Mutations in a nanobody designed against ribosomal protein uL24

The target is the bacterial large ribosomal subunit protein uL24.

Target sequence: MGARLKRNDKVVVLRGRDRGATGDVLRVLEGGRVIVSGVNLVKRHQSGQRFTESGIIEREAPIDASNVMLVDPKTDKPTRVRSGRDKDDKRVRIAAKSGSVLD

Starting nanobody, numbered sequentially along the chain: EVQLVESGGGLVQPGGSLRLSCAASGFSLSGHFMSWVRQAPGKGLEWIGRINAFGETDYNPSLKSLVTISRDNSKNTLYLQMNSLRAEDTATYYCARQYGAKFIFEYWGQGTTVTVSS

Co-folded model of the target and the binder:
């Protein structure tokens, strides 16, 4: 329920070969996956184009959102996110530990 | 703006030890992979090691027994402890911020020079 990760959220990778890397959410995808800058870079062939040296480029591939945690921009620490309401009774995201409104 | 400033270099005798510092400004060290890289005179860049956002370290296997990377988050400062220094460790030492977990170094310091000579 409520908002989860959004584009431009800062996140840290919790597990896997990219554990401990941080980046910004570039896209939120269906099925609980995200694309995060600098995370899960994979080699891709650039077909149909002029190759100069290698023809291989690296692009971020999707990762499961459960493998990342939002970094609170106020405290610069990883935080869980919960739903809450502001003074106008509108739904907002709240950093669970600091209580900071993220929206 | 992002800035990295290395210090602590100088002349040291073979077998000696030295701790280098890298003061960061414009960002929090604790949020990034940070690396130490060196360049000996007339040589290419050699990666020494790195520390991730959780404080976990990873080292060049050829240097692992000689170096230790640490940081002090309260001072936003990265350290490189070097032991049992040899003449071939003479180099300019740089700290660098990585783009994610890949060995792509987006910000560099100006370097600090270490000379190992008797």
């Amino acid at each position: 329920m409520g908002a989860r990760l959004k584009r431009n959220d800062k996140v840290v990778v919790l597990r896997g070969r990219d554990r401990g890397a941080t980046g910004d959410v570039l896209r939120v995808l269906e099925g609980g996956r995200v694309i995060v800058s600098g995370v899960n870079l994979v080699k891709r062939h650039q077909s149909g184009q002029r190759f100069t040296e290698s023809g291989i480029i690296e692009r971020e591939a999707p990762i499961d959102a459960s493998n990342v945690m939002l970094v609170d921009p106020k405290t610069d620490k990883p935080t869980r996110v919960r739903s809450g309401r502001d003074k106008d009774d509108k739904r907002v995201r709240i950093a669970a530990k600091s209580g900071s409104v993220l929206d | 703006e992002v800035q990295l400033v290395e210090s602590g270099g100088g002349l040291v005798q073979p077998g000696g030890s030295l701790r280098l510092s890298c003061a960061a400004s414009g960002f929090s060290l604790s949020g990034h992979f940070m690396s130490w890289v060196r360049q000996a005179p007339g040589k290419g860049l050699e990666w020494i090691g790195r520390i991730n956002a959780f404080g976990e370290t990873d080292y060049n296997p050829s240097l692992k027994s000689l170096v230790t990377i640490s940081r002090d988050n309260s001072k936003n400062t990265l350290y490189l402890q070097m032991n049992s220094l040899r003449a071939e460790d003479t180099a300019t030492y740089y700290c660098a911020r990585q783009y994610g977990a890949k060995f792509i170094f987006e910000y560099w310091g100006q370097g600090t020079t270490v000379t190992v000579s008797s």

All structures and outcomes here are computed predictions, with no assay behind them.

The first step is N52E, in the nanobody's CDR2. N52 hydrogen bonds to the backbone of target R19 and rests against G20. The mutation is predicted to be very harmful, so the starting design remains the parent sequence, the one we build on. The variant has no reliable placement on the target, perhaps because a longer, charged side chain fits poorly so near the backbone.

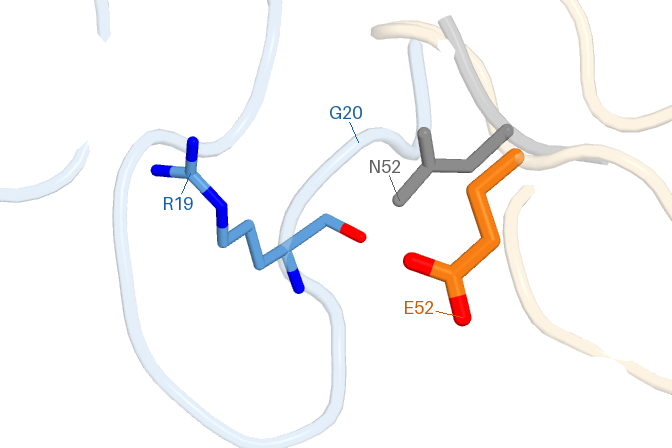
N52E laid onto the parent's pose near target R19 and G20, with the old side chain gray, the new one orange and target residues blue. The close-ups each come from a single predicted structure, whose polar contacts are dashed; the text counts only contacts that most of the models share.

Next, F54M replaces a CDR2 ring that lies against target V12, R19 and G20. This is expected to reduce affinity and is dropped. The binding mode becomes uncertain; methionine is still hydrophobic, but may be too flexible to fill this patch firmly.

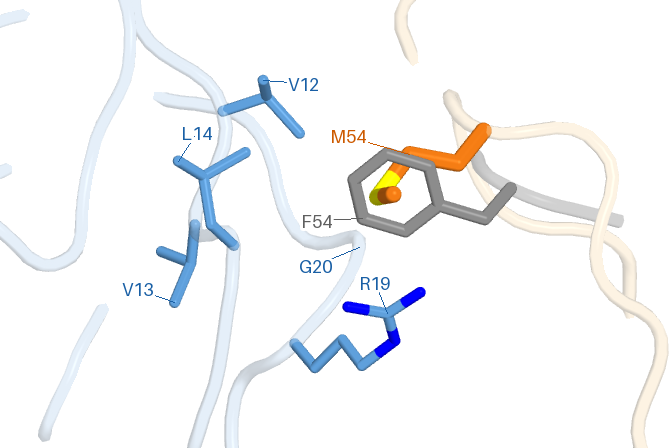
F54M beside target V12, L14, R19 and G20.

E56D shortens the CDR2 acid that touches target R19 and forms a salt bridge with it. It comes out behind in the prediction, and E56 stays. There is no dependable structure to inspect, but since the charge is unchanged, lost reach is the likely cause.

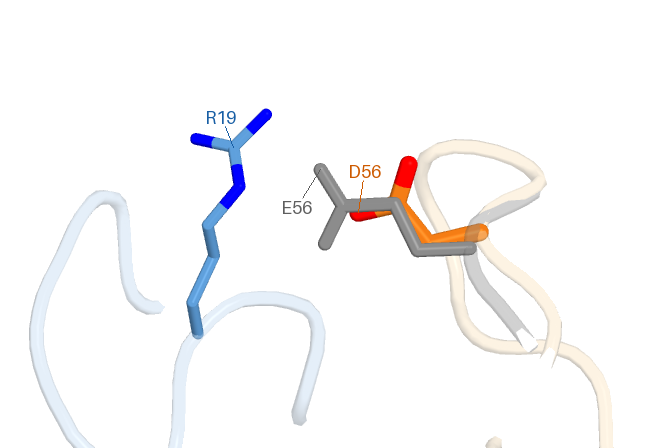
E56D beside target R19.

The next step pairs F54L with K102Y. F54 covers target V12, R19 and G20, while K102, in CDR3, leans on target L41 and makes a salt bridge with E58. The pair comes out far ahead in the prediction and gives the new parent sequence. L54 keeps the ring's partners, and Y102 trades the salt bridge for a hydrogen bond to the backbone of L41, still packing against that residue.

The nanobody also shifts. Its S30 gains a hydrogen bond to target D76, and its Y99 leaves target S37 and meets L41. In CDR2, N52 loses its bond to target R19, and A53 its packing against G20. The new seating may contribute, and neither mutation can be credited alone.

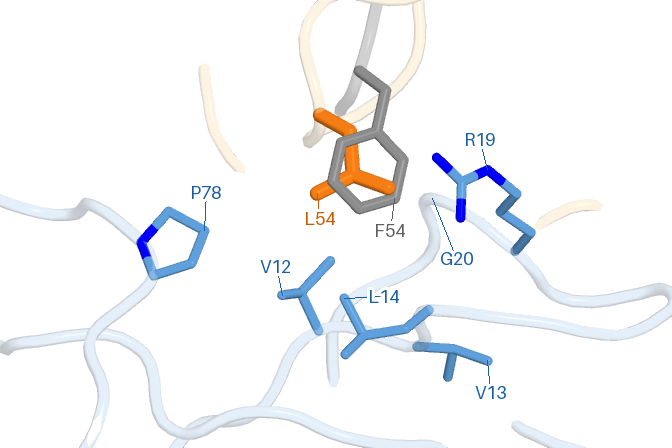
F54L among target V12, L14, R19, G20 and P78.

In CDR1, F33W enlarges a ring that sits on target G20 and A21. Affinity is expected to drop sharply, so F33 is retained. The complex is no longer modelled convincingly. Glycine and alanine offer a shallow surface, which probably leaves little room for an indole between the two proteins.

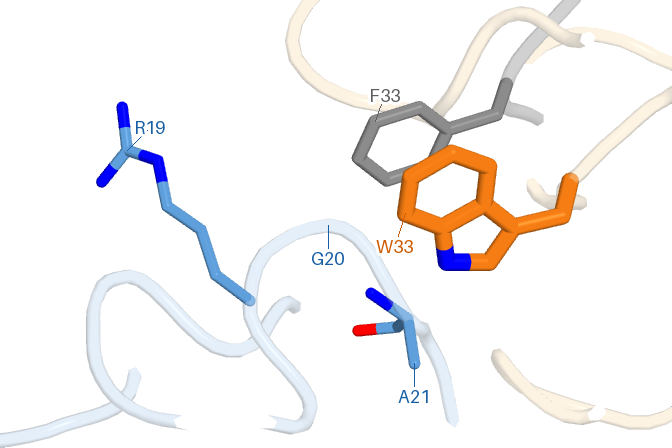
F33W near target R19, G20 and A21.

Y99A removes the CDR3 ring that now touches target L41. This is predicted to be harmful and is not kept. Alanine makes no consistent contact with the target, presumably because it is too short.

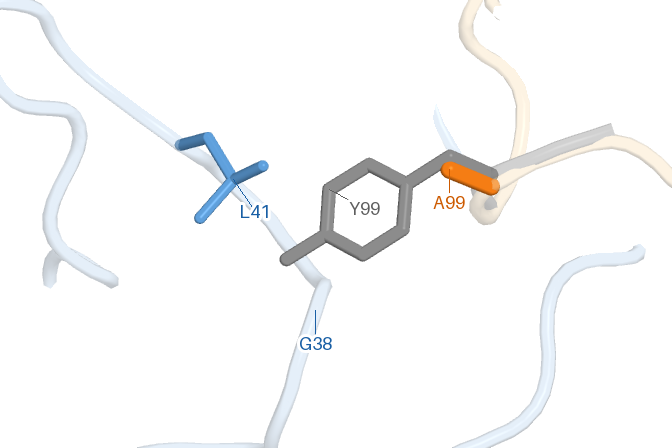
Y99A near target G38 and L41.

Back in CDR2, E56L replaces the salt-bridge partner of target R19 with a hydrocarbon side chain. The variant falls far behind in the prediction and is set aside. It finds no clear binding mode, which suggests that hydrophobic contact with the arginine cannot stand in for the charge pair.

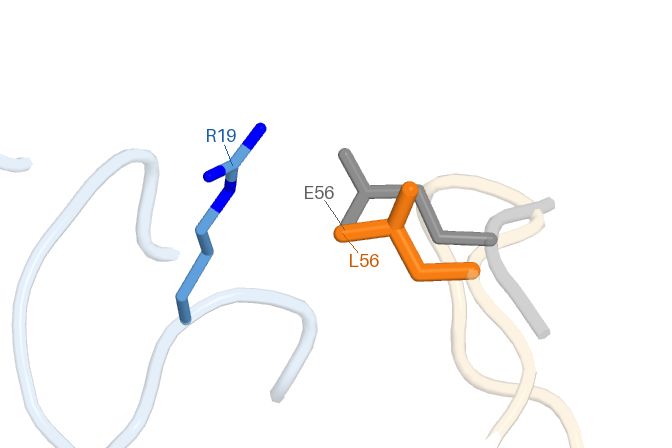
E56L beside target R19.

F33Y and N52L together alter two nanobody residues that touch target G20, with F33 also covering A21. They are expected to reduce affinity greatly, and the parent sequence stands. No trustworthy arrangement emerges. An added hydroxyl or a lost polar amide could each be awkward near the target backbone, but this step cannot separate them.

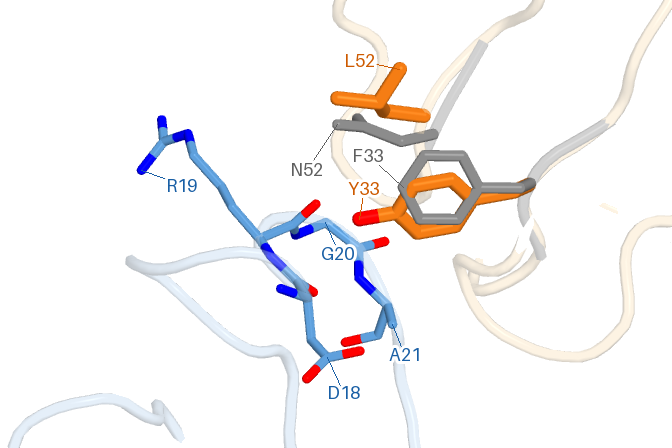
F33Y and N52L laid onto the parent's pose, with target D18 through A21.

Another pair is F33I with A53L. F33 lies over target G20 and A21, and the backbone of A53 hydrogen bonds to that of G20. The prediction puts this variant far behind, and neither mutation is carried forward. Its placement is uncertain, and losing the flat ring, crowding the backbone bond, or both could be responsible.

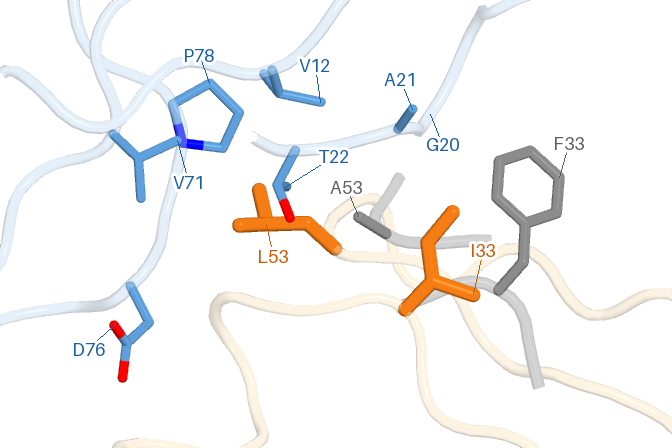
F33I and A53L near target V12, G20, A21 and T22.

Y99K puts a long, positive side chain in place of the tyrosine resting on target L41. It is predicted to be helpful and joins the parent sequence. The lysine only grazes L41, so its contacts at this step do not explain the gain.

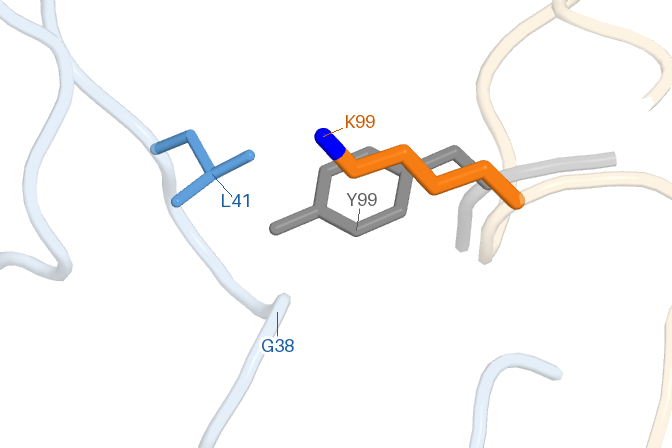
Y99K near target G38 and L41.

L54H changes the nanobody leucine now nestled among target V12, L14, R19 and G20. A large loss of affinity is expected, so leucine stays. The variant cannot be placed with confidence; a polar imidazole probably suits the valine and leucine of this patch poorly.

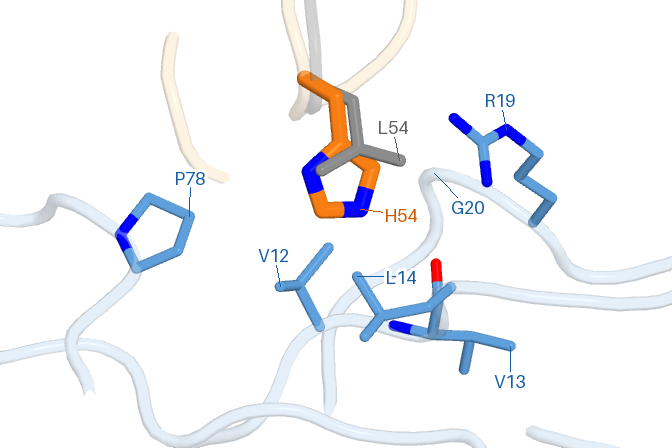
L54H laid onto the parent's pose, with target V12, L14, R19 and G20.

G31L adds a side chain in CDR1, where glycine offers only a backbone hydrogen bond to target T22. It is expected to enhance affinity and is carried forward. L31 keeps that bond and packs against target K10, T22 and D76, although nanobody S30 loses its bond to D76. The extra buried surface plausibly outweighs that loss.

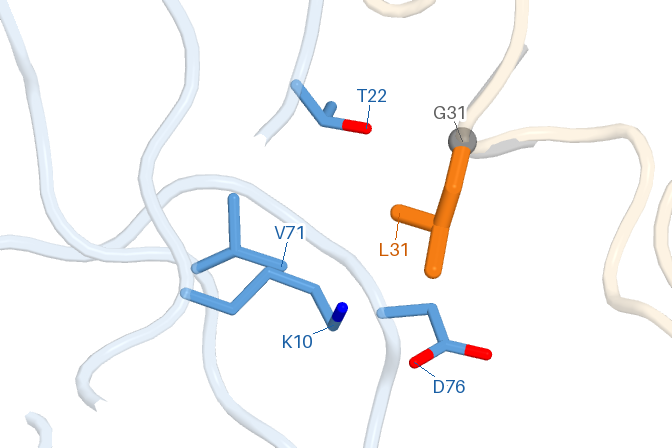
G31L among target K10, T22, V71 and D76.

A53L now comes alone, at the residue whose backbone pairs with target G20. It is predicted to be very harmful and is discarded. No well-defined complex results, likely because the added bulk holds the backbones apart. This mutation could account for the earlier result with F33I, whose own effect remains unknown.

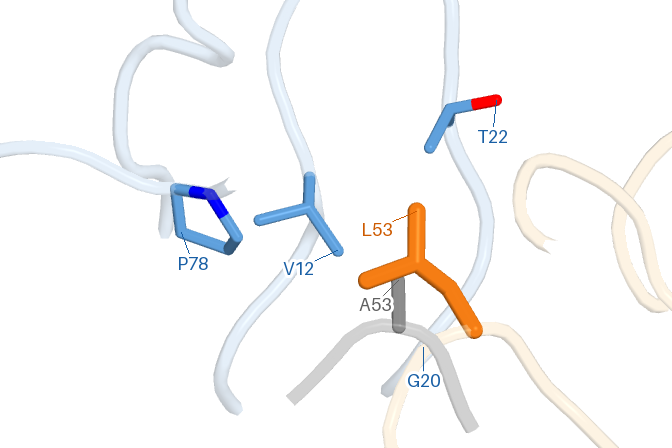
A53L near target V12, G20, T22 and P78.

S28L and E56K change two polar contacts, the CDR1 serine's hydrogen bond to target D76 and the glutamate's salt bridge with target R19. Together they come out behind in the prediction, leaving the parent sequence unchanged. L28 rests against D76 without the bond, and K56 finds no lasting partner. Either loss may matter. The penalty is milder than for E56L, on an earlier parent, so charge alone may not explain position 56.

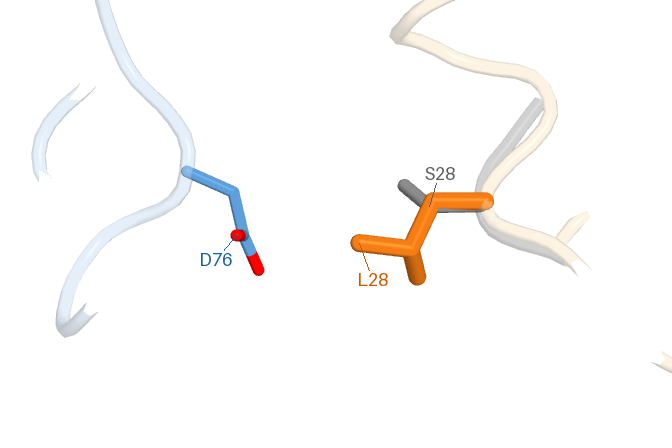
S28L beside target D76.

With A53H, a polar ring replaces the methyl next to the backbone bond with target G20. This is expected to reduce affinity severely, and alanine is kept. The binding geometry is unresolved, as it was with leucine, which points to size more than polarity.

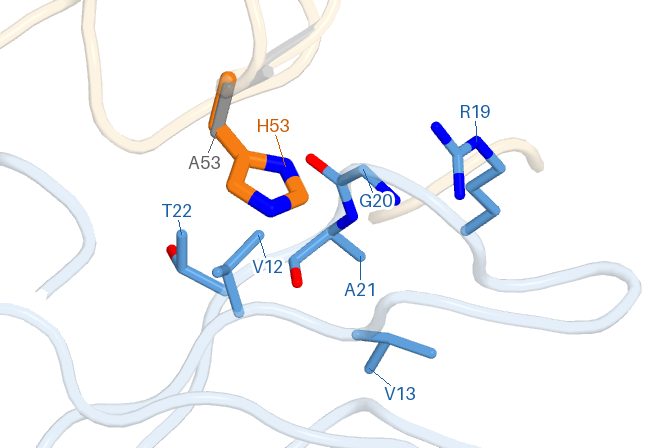
A53H laid onto the parent's pose, with target V12, G20, A21 and T22.

Y102R replaces the CDR3 tyrosine that now hydrogen bonds to target R17 and the L41 backbone while packing against L41. The mutation is predicted to be harmless but no real gain, so Y102 stays. Arginine instead forms a salt bridge with target E58, as the original lysine did, and the two sets of contacts seem to be worth about the same.

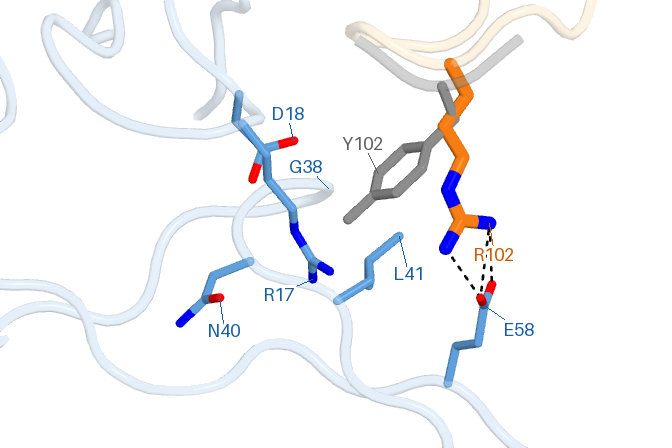
Y102R near target R17, L41 and E58.

The best design overall carries G31L, F54L, Y99K and K102Y, and comes out far ahead of the start in the prediction. Its interface is modelled with confidence, and here nanobody K99 forms a salt bridge with target E58, a possible reason for lysine's advantage that was not evident when it was introduced.

Final nanobody: EVQLVESGGGLVQPGGSLRLSCAASGFSLSLHFMSWVRQAPGKGLEWIGRINALGETDYNPSLKSLVTISRDNSKNTLYLQMNSLRAEDTATYYCARQKGAYFIFEYWGQGTTVTVSS

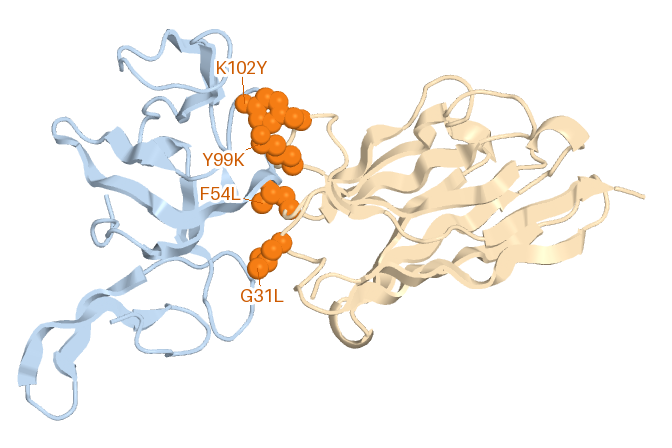
The final complex, with the target pale blue, the nanobody pale orange and the side chains that differ from the start as orange spheres.

The predictions favor a binder that fits closely around target R19, G20 and A21, with phenylalanine at 33, asparagine at 52 and a small alanine at 53 that lets the backbones pair. They favor leucine at 31, against target K10, T22 and D76, and a hydrophobic residue at 54 for the V12 and L14 patch, where leucine serves in the best design. Glutamate at 56 reaches target R19, and serine at 28 bonds to D76, though the serine's value is never isolated. In CDR3, they prefer lysine at 99, near target E58, and accept tyrosine or arginine at 102. They argue against a larger ring at 33, glutamate at 52, bulk at 53, methionine or histidine at 54, shortening or removing the acid at 56, and trimming 99 to alanine.